Q: The target is a tetratricopeptide repeat protein from Enterobacteriaceae.

Target sequence: MESFSVEHWLPQATAGDSQARFYLGKIFSCGLGVHQDYKLAIYWFQLAAEQGHDDAQFNLGWVYHLGLGGYKHVQKASEWYQKAALQGHAEAQFHLGRLYAFSDLRNDGLAVEWFLCAAKQGYSSAQFKLGWMYHLGMCVEQSDRQAFHWFIRA

Starting binder: MKKKKKEKKEYRKEVKKIFKKGMKKAFKKLDEYFKNKPKYSNPNNIDLQKILYEIDDIFKMYKDLMK

Backbone model:
């Protein structure tokens, strides 16, 4: 529709509008009316992310974390997630927690802290994850009471 | 022993129900994605991948809990 055209957003994005830059990143990463192009998606997401756009910071982290378009880079993913997470972006907080729990960046304390931040905001995936971690004693001392507390919130 | 065993059975029953509801919500997101799918959208788009990750993650956690 009106939000899925390169022609529509390109003038504002060229002029420096971070929301327009974010939309161009989405257009190229989703292939909306154009061929999907993660190189162009990263380019536009990065410009928006450098301006502090939290959704762009998160999506850039996601591209690097999963290696979408072949651009996997776990350290860059963590850096962009952290910027979004510090702005209160719940999904970024959740995935930063995942990096600290399950990647080469492992740090159990930081993993739990970031999962907790996302879960306290009501992010259901983080609430499920905390419940699961307490059930198994993963990164935390095992506790059925704590596990159930987080499961019922999810 | 009887009280603890009964509480554990009730816990598993409630957790199973909670996870089934979460799975249903995640599949609803997938259904909404395909209802609104743009004509030229590709299977490897970033939004679809986030939904698929959520489904896979919930499913894996559920399987761990039911072992």
């Amino acid at each position: 529709m009106e939000s899925f055209s390169v022609e529509h957003w390109l003038p504002q994005a060229t002029a420096g509008d971070s929301q327009a830059r974010f939309y161009l990143g989405k257009i190229f990463s989703c292939g909306l009316g154009v061929h999907q192009d993660y190189k162009l998606a990263i380019y536009w997401f990065q410009l928006a992310a450098e301006q502090g756009h939290d959704d762009a910071q998160f999506n850039l982290g996601w591209v690097y974390h999963l290696g979408l378009g072949g651009y996997k880079h776990v350290q860059k993913a963590s850096e962009w997630y952290q910027k979004a997470a510090l702005q209160g972006h719940a999904e970024a907080q959740f995935h930063l927690g995942r990096l600290y729990a399950f990647s080469d960046l492992r740090n159990d304390g930081l993993a739990v802290e970031w999962f907790l931040c996302a879960a306290k905001q009501g992010y259901s995936s983080a609430q499920f994850k905390l419940g699961w971690m307490y059930h198994l004693g993963m990164c935390v001392e095992q506790s059925d009471r704590q596990a159930f507390h987080w499961f019922i919130r999810a | 022993m009887k009280k603890k065993k009964k509480e554990k059975k009730e816990y598993r029953k409630e957790v199973k129900k909670i996870f089934k509801k979460g799975m249903k919500k995640a599949f609803k997101k997938l259904d909404e994605y395909f209802k609104n799918k743009p004509k030229y959208s590709n299977p490897n788009n970033i939004d679809l991948q986030k939904i698929l990750y959520e489904i896979d993650d919930i499913f894996k956690m559920y399987k761990d809990l039911m072992k």

A: All structures and outcomes here are computed, so the rankings reflect predicted interfaces rather than measured affinities.

Q: The first trial makes the binder change p.Asn45His. How does it fare?

A: It ranks worse. In the binder's loop, Asn45 rests against target Cys30, whereas histidine only grazes that residue and others nearby. Binder Ile46 also loses its backbone hydrogen bond to target Tyr38, so the larger ring may unsettle the loop. The starting design remains the template, meaning the best design so far, on which each trial builds.

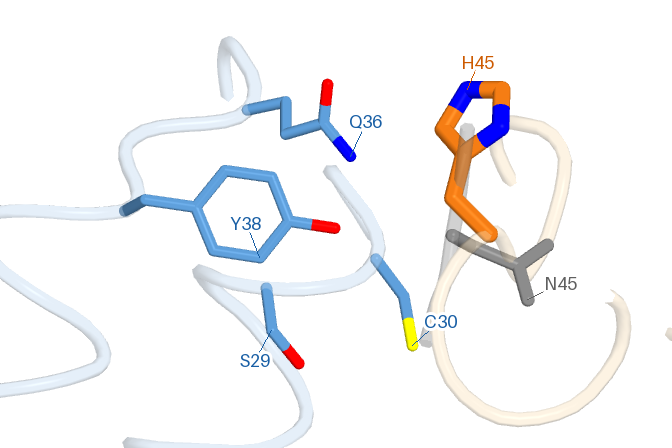
The change p.Asn45His, with the old side chain gray, the new one orange, and target Ser29, Cys30, Gln36 and Tyr38 blue. Dashes in these pictures mark polar contacts in a single prediction; some don't hold up in repeat predictions, and the text doesn't count them.

Q: What about p.Met1Ser, at the binder's N-terminus?

A: It ranks about the same, and the template stays. Neither methionine nor serine makes a lasting contact with the target.

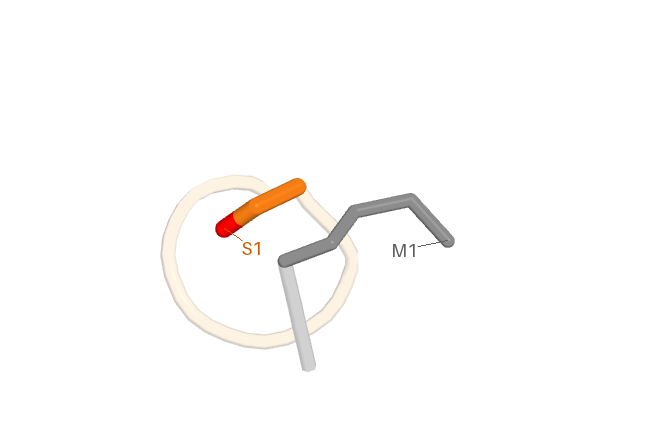
The change p.Met1Ser, with no target residue near enough to draw.

Q: And p.Glu14Ile, in the first helix?

A: This is predicted to impair binding. Both side chains lie against target Phe148, and binder Tyr11 and Asn42 even gain interactions. A nonpolar residue might seem a natural partner for phenylalanine, and the contacts do not explain the drop.

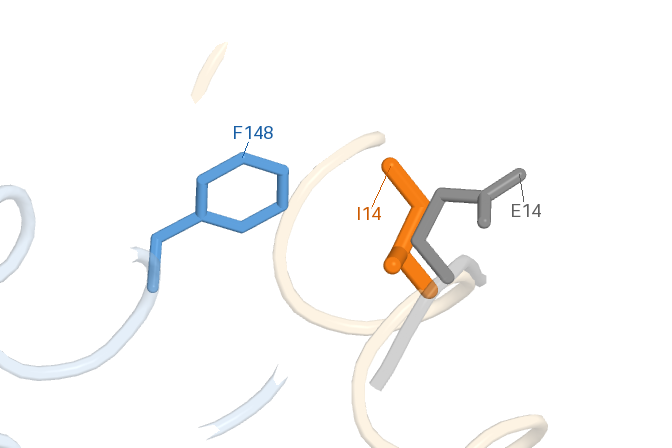
The change p.Glu14Ile beside target Phe148.

Q: What happens when p.Tyr40Val is paired with p.Ile46Leu?

A: The pair scores below the template. In the loop, valine gives up tyrosine's faint contact with target Gly31 and Gly33. Ile46, in the binder's second helix, nestles among target Ser29, Asn59, Trp62 and Leu68; leucine trades Trp62 and Leu68 for Phe45 and Val63 and adds a backbone hydrogen bond to Ser29. Side-chain shape may matter in this pocket, but neither change is tested alone.

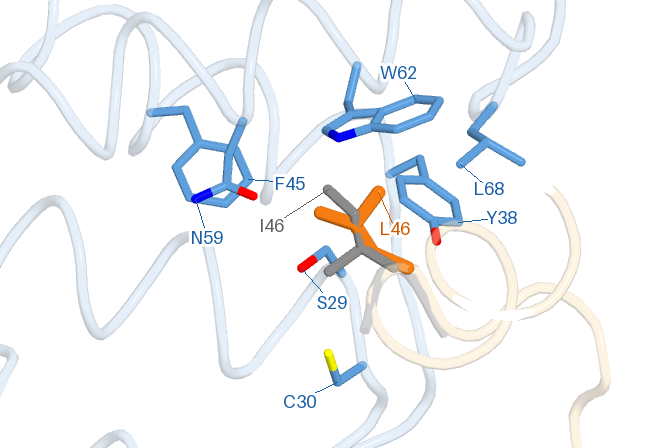
The change p.Ile46Leu among target Ser29, Phe45, Asn59, Trp62 and Leu68.

Q: How do p.Asp47Pro and p.Gln49Met do together?

A: They rank far worse. Both sit in the second helix. Methionine settles against target Leu66 and Leu68, where glutamine only skims the surface, but proline replaces the salt bridge to target Lys26 with a contact to Cys30. Losing that charge pair, or the backbone NH that proline lacks, may outweigh the added nonpolar contact.

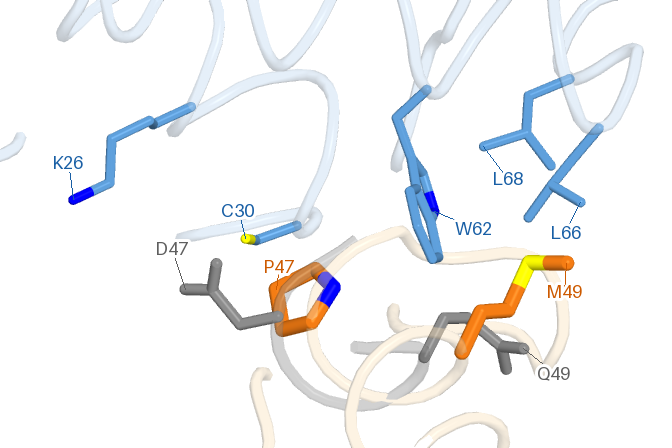
The changes p.Asp47Pro and p.Gln49Met with target Lys26, Cys30, Leu66 and Leu68.

Q: The next trial combines p.Asn45His with p.Asp47Glu. What is the result?

A: This design is far less likely to bind, by the model. Histidine keeps the contact with target Cys30 this time, but glutamate hardly engages target Lys26, and the salt bridge disappears. Since p.Asn45His alone costs less, the longer acid probably adds to the damage: a salt bridge needs suitable geometry as well as charge.

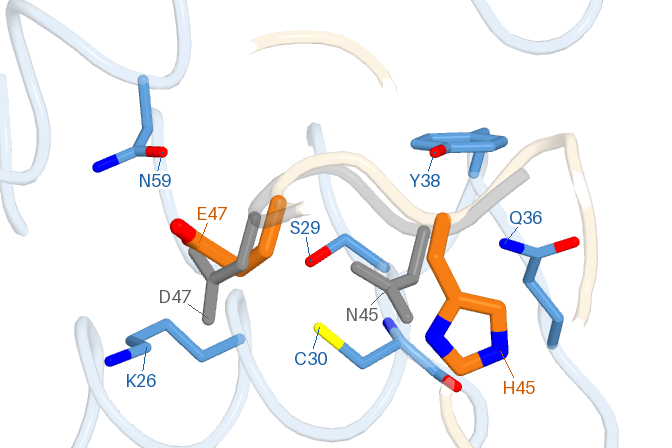
The changes p.Asn45His and p.Asp47Glu near target Lys26, Cys30 and Asn59.

Q: What of p.Ile46Val with p.Asp64Glu?

A: The variant is predicted to bind much more weakly. The smaller valine loses isoleucine's contact with target Asn59 and its backbone hydrogen bond to Tyr38. Late in the second helix, glutamate still touches target Trp132 but lacks aspartate's hydrogen bond to it. Either loss could contribute.

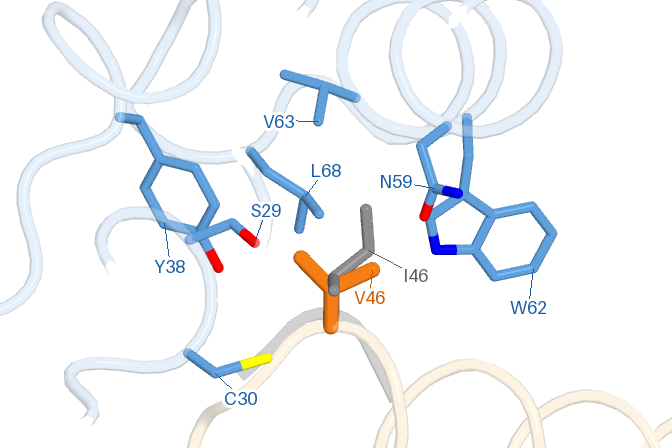
The change p.Ile46Val among target Ser29, Tyr38, Asn59, Trp62 and Leu68.

Q: How does p.Gln49Trp compare on its own?

A: It scores below the template. Glutamine brushes target Trp62 and Leu68, while tryptophan leans more fully on Leu68. The bulky ring may fit poorly, though the contacts show no clear cause.

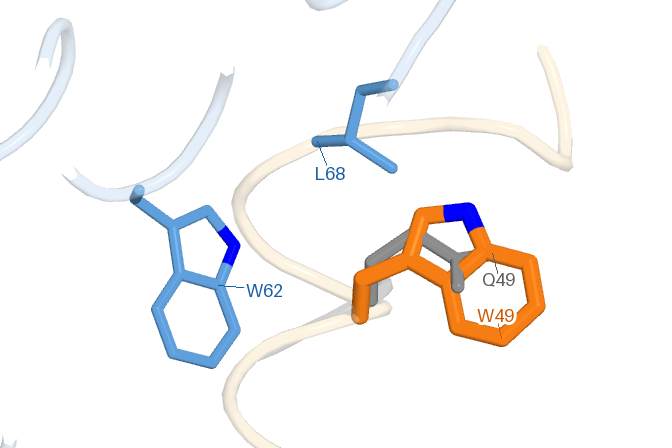
The change p.Gln49Trp beside target Trp62 and Leu68.

Q: And p.Tyr40Ala, back in the loop?

A: It ranks about level with the template and is not kept. Alanine drops the glancing contact with target Gly31 and Gly33, which suggests that the tyrosine ring contributes little.

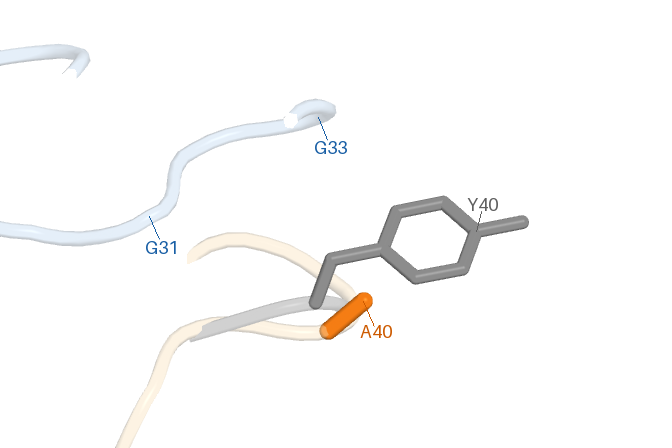
The change p.Tyr40Ala near target Gly31 and Gly33.

Q: What does p.Lys3Phe do in the N-terminal tail?

A: It is predicted to improve binding. Lysine has no settled partner, whereas phenylalanine lies against target Asp144 and Arg145 and forms a backbone hydrogen bond to Asp144. Binder Met1 also gains backbone hydrogen bonds with target Gln142 and Asp144, although binder Leu65 loses touch with target Trp132. Aromatic rings pair well with arginine, and this one may anchor a loose tail. This design becomes the template.

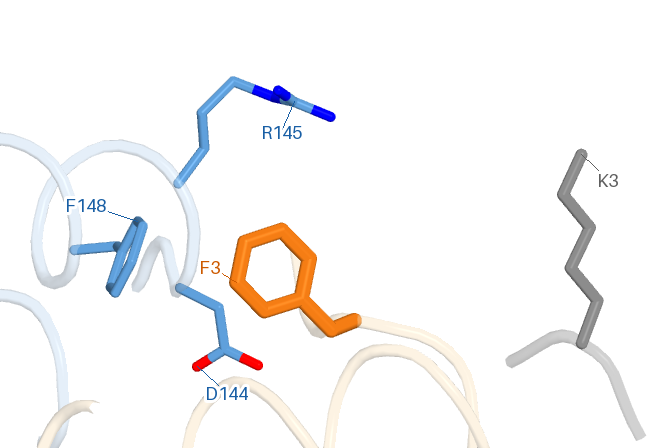
The change p.Lys3Phe near target Asp144, Arg145 and Phe148, with the old binder laid onto the new pose.

Q: On that template, what comes of p.Asn44Asp with p.Asp64Glu?

A: Predicted binding is about unchanged, so neither is carried forward. Loop position 44 bonds to target Gln36 and Tyr38 through its backbone, which aspartate does too. Binder Glu64 leaves target Trp132 for Leu136, while binder Leu65 regains Trp132. Tolerance of p.Asp64Glu here hints that p.Ile46Val drives the earlier pair's fall, though the backgrounds differ.

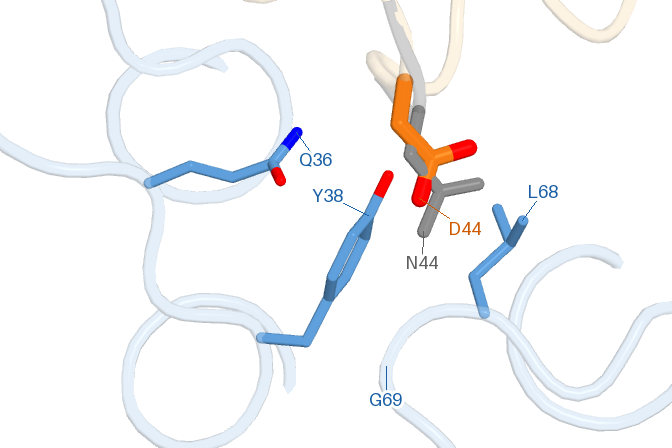
The change p.Asn44Asp with target Gln36, Tyr38, Leu68 and Gly69.

Q: What is the effect of p.Met61Ile, in the second helix?

A: It ranks worse. Both residues touch target Phe128, Lys129 and Trp132, but elsewhere binder Lys8 loses its salt bridge to target Asp144, and binder Tyr11 its packing against target His135. Perhaps the stiffer, branched isoleucine shifts the helices where flexible methionine adapts.

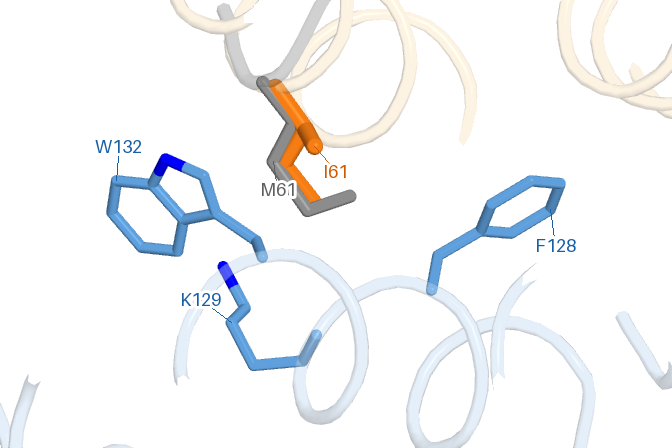
The change p.Met61Ile against target Phe128, Lys129 and Trp132.

Q: How about p.Lys2Tyr together with p.Asp64Val?

A: By the model, this design is less likely to bind. In the template, binder Lys2 lies along target Gln142 and Asp144; tyrosine finds no stable contact, and the backbone hydrogen bonds of binder Met1 vanish. Valine touches target Leu136, but its side chain cannot hydrogen-bond to Trp132. A released tail is a plausible cause, though the changes cannot be separated.

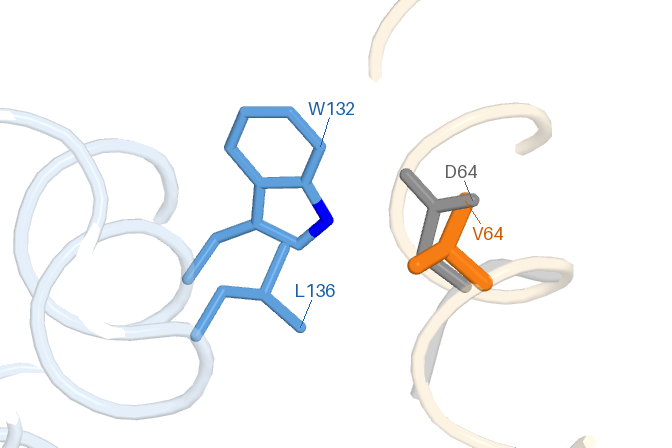
The change p.Asp64Val beside target Trp132 and Leu136.

Q: Where does a trial of p.Ser41Lys and p.Gln49Asn land?

A: It scores far below the template. Loop position 41 has no regular partner with either residue. Asparagine turns glutamine's light touch into packing against target Trp62 and Leu68, with a hydrogen bond to Trp62. The binder's tail loses some of its hold on target Gln142 and Asp144, but the contacts do not readily explain so large a drop.

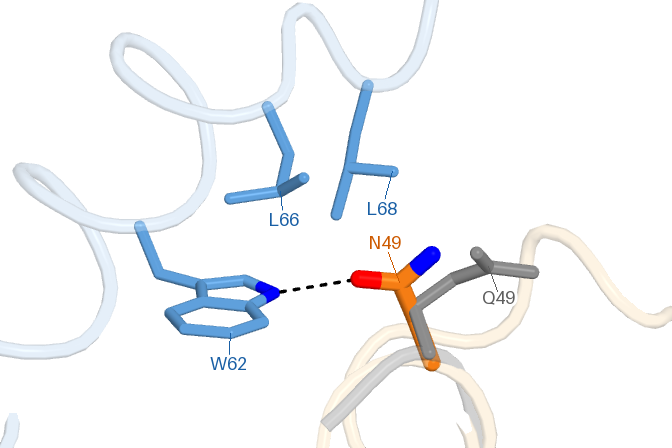
The change p.Gln49Asn with target Trp62, Leu66 and Leu68.

Q: And p.Lys2Val with p.Ile18Tyr?

A: Together they are predicted to impair binding. Ile18, in the binder's first helix, fits a nonpolar patch of target Phe128, Phe151 and Ile152. The larger tyrosine keeps Phe128 but exchanges the others for Ser124 and Ala154. Binder Val2 loses lysine's contacts and Met1 again loses its hydrogen bonds, so either the patch or the tail could be responsible.

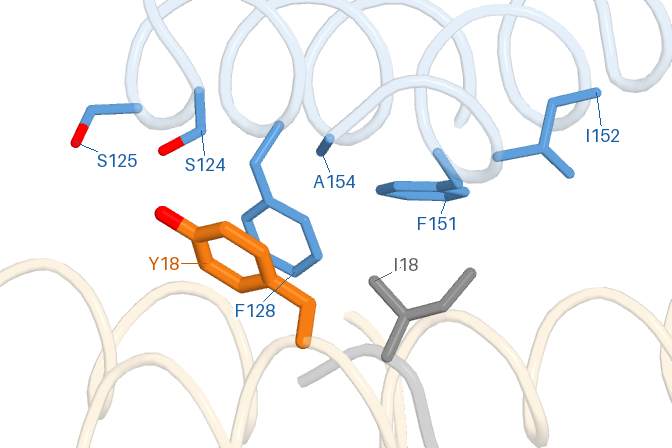
The change p.Ile18Tyr among target Ser124, Phe128, Phe151, Ile152 and Ala154.

Q: What follows from p.Gln49Ser with p.Leu65Val?

A: The design is predicted to bind more tightly, and both changes enter the template. Serine hydrogen-bonds to target Trp62, which glutamine only brushes. Near the end of the second helix, valine keeps leucine's contacts with target His135 and Phe151 and adds a backbone hydrogen bond to His135. Binder Tyr11, Val15 and Ile46 also gain contacts, so smaller side chains may let the helices seat more closely. Neither change can take sole credit, and binder Asn49 also bonds to Trp62 in a design that ranks far worse.

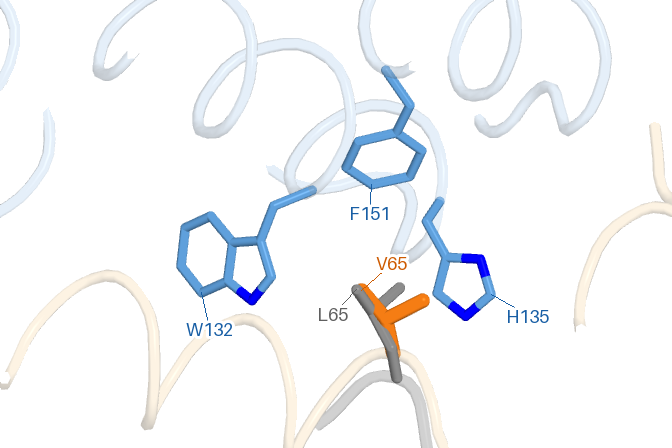
The change p.Leu65Val near target Trp132, His135 and Phe151.

Q: How do p.Phe3Asp and p.Phe19Glu fare?

A: They rank far worse. Aspartate loses the ring's contacts with target Asp144 and Arg145, possibly repelled by Asp144, and the tail's hydrogen bonds go too. In the first helix, binder Phe19 sits against target Phe128 and Phe151, while glutamate merely grazes Phe128 and Trp132. A charge is probably a poor match for that aromatic surface, though each change's share is unknown.

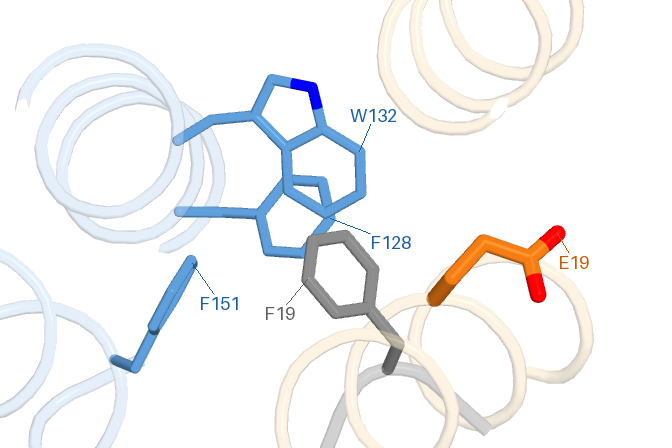
The change p.Phe19Glu near target Phe128, Trp132 and Phe151.

Q: What about p.Lys50Trp with p.Tyr53Asp, in the second helix?

A: This pair scores far below the template. Beforehand, binder Lys50 runs along target Phe58 and Trp62 and hydrogen-bonds to Asn59. Binder Tyr53 meets target Trp62, Phe94, His95 and Arg98, hydrogen-bonding to the arginine. The variant cannot be placed reliably on the target, so its contacts are unknown. Added bulk at 50, the missing ring at 53, or both may disrupt the fit.

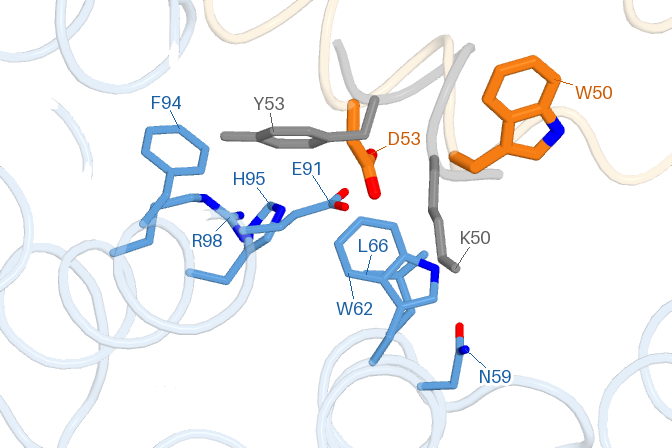
The changes p.Lys50Trp and p.Tyr53Asp near target Asn59, Trp62, His95 and Arg98, with the variant laid onto the earlier design's pose.

Q: Which design is best overall?

A: The one carrying p.Lys3Phe, p.Gln49Ser and p.Leu65Val. It ranks far better than the start, and its interface is predicted with confidence.

Final binder: MKFKKKEKKEYRKEVKKIFKKGMKKAFKKLDEYFKNKPKYSNPNNIDLSKILYEIDDIFKMYKDVMK

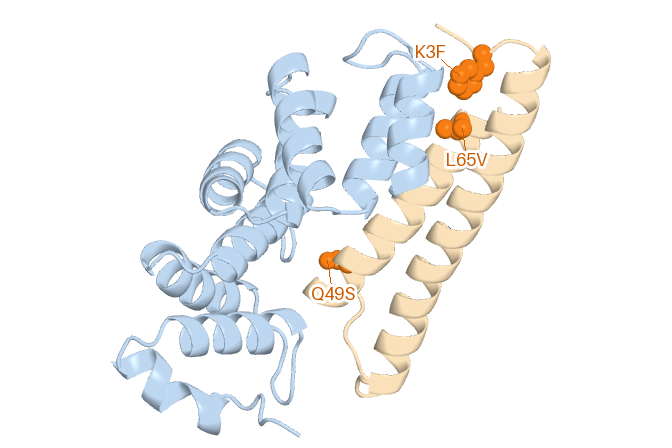
The whole final complex, with the target pale blue, the binder pale orange and the side chains that differ from the start as orange spheres.

Q: What does this target want from a binder?

A: The predictions favor nonpolar cover for target Phe128, Trp132, Phe148 and Phe151, supplied by binder Tyr11, Val15, Ile18, Phe19, a flexible Met61 and a compact Val65. They also favor a tail held along target Gln142 to Arg145, with an aromatic ring at binder position 3 and probably lysine at 2.

Around target Trp62, the preferred binder has isoleucine at 46, a small polar serine at 49, lysine at 50 and tyrosine at 53. Binder Asp47, Asp57 and Lys8 pair with the opposite charges of target Lys26, Lys129 and Asp144, respectively. Several of these preferences rest on paired changes or on contacts alone.

In the binder, the predictions argue against histidine at 45, isoleucine at 14 or 61 and tryptophan at 49. Less directly, they disfavor acids in place of the interface's aromatic rings, and even conservative replacements of Ile46 or Asp47, where exact shape and reach appear to matter.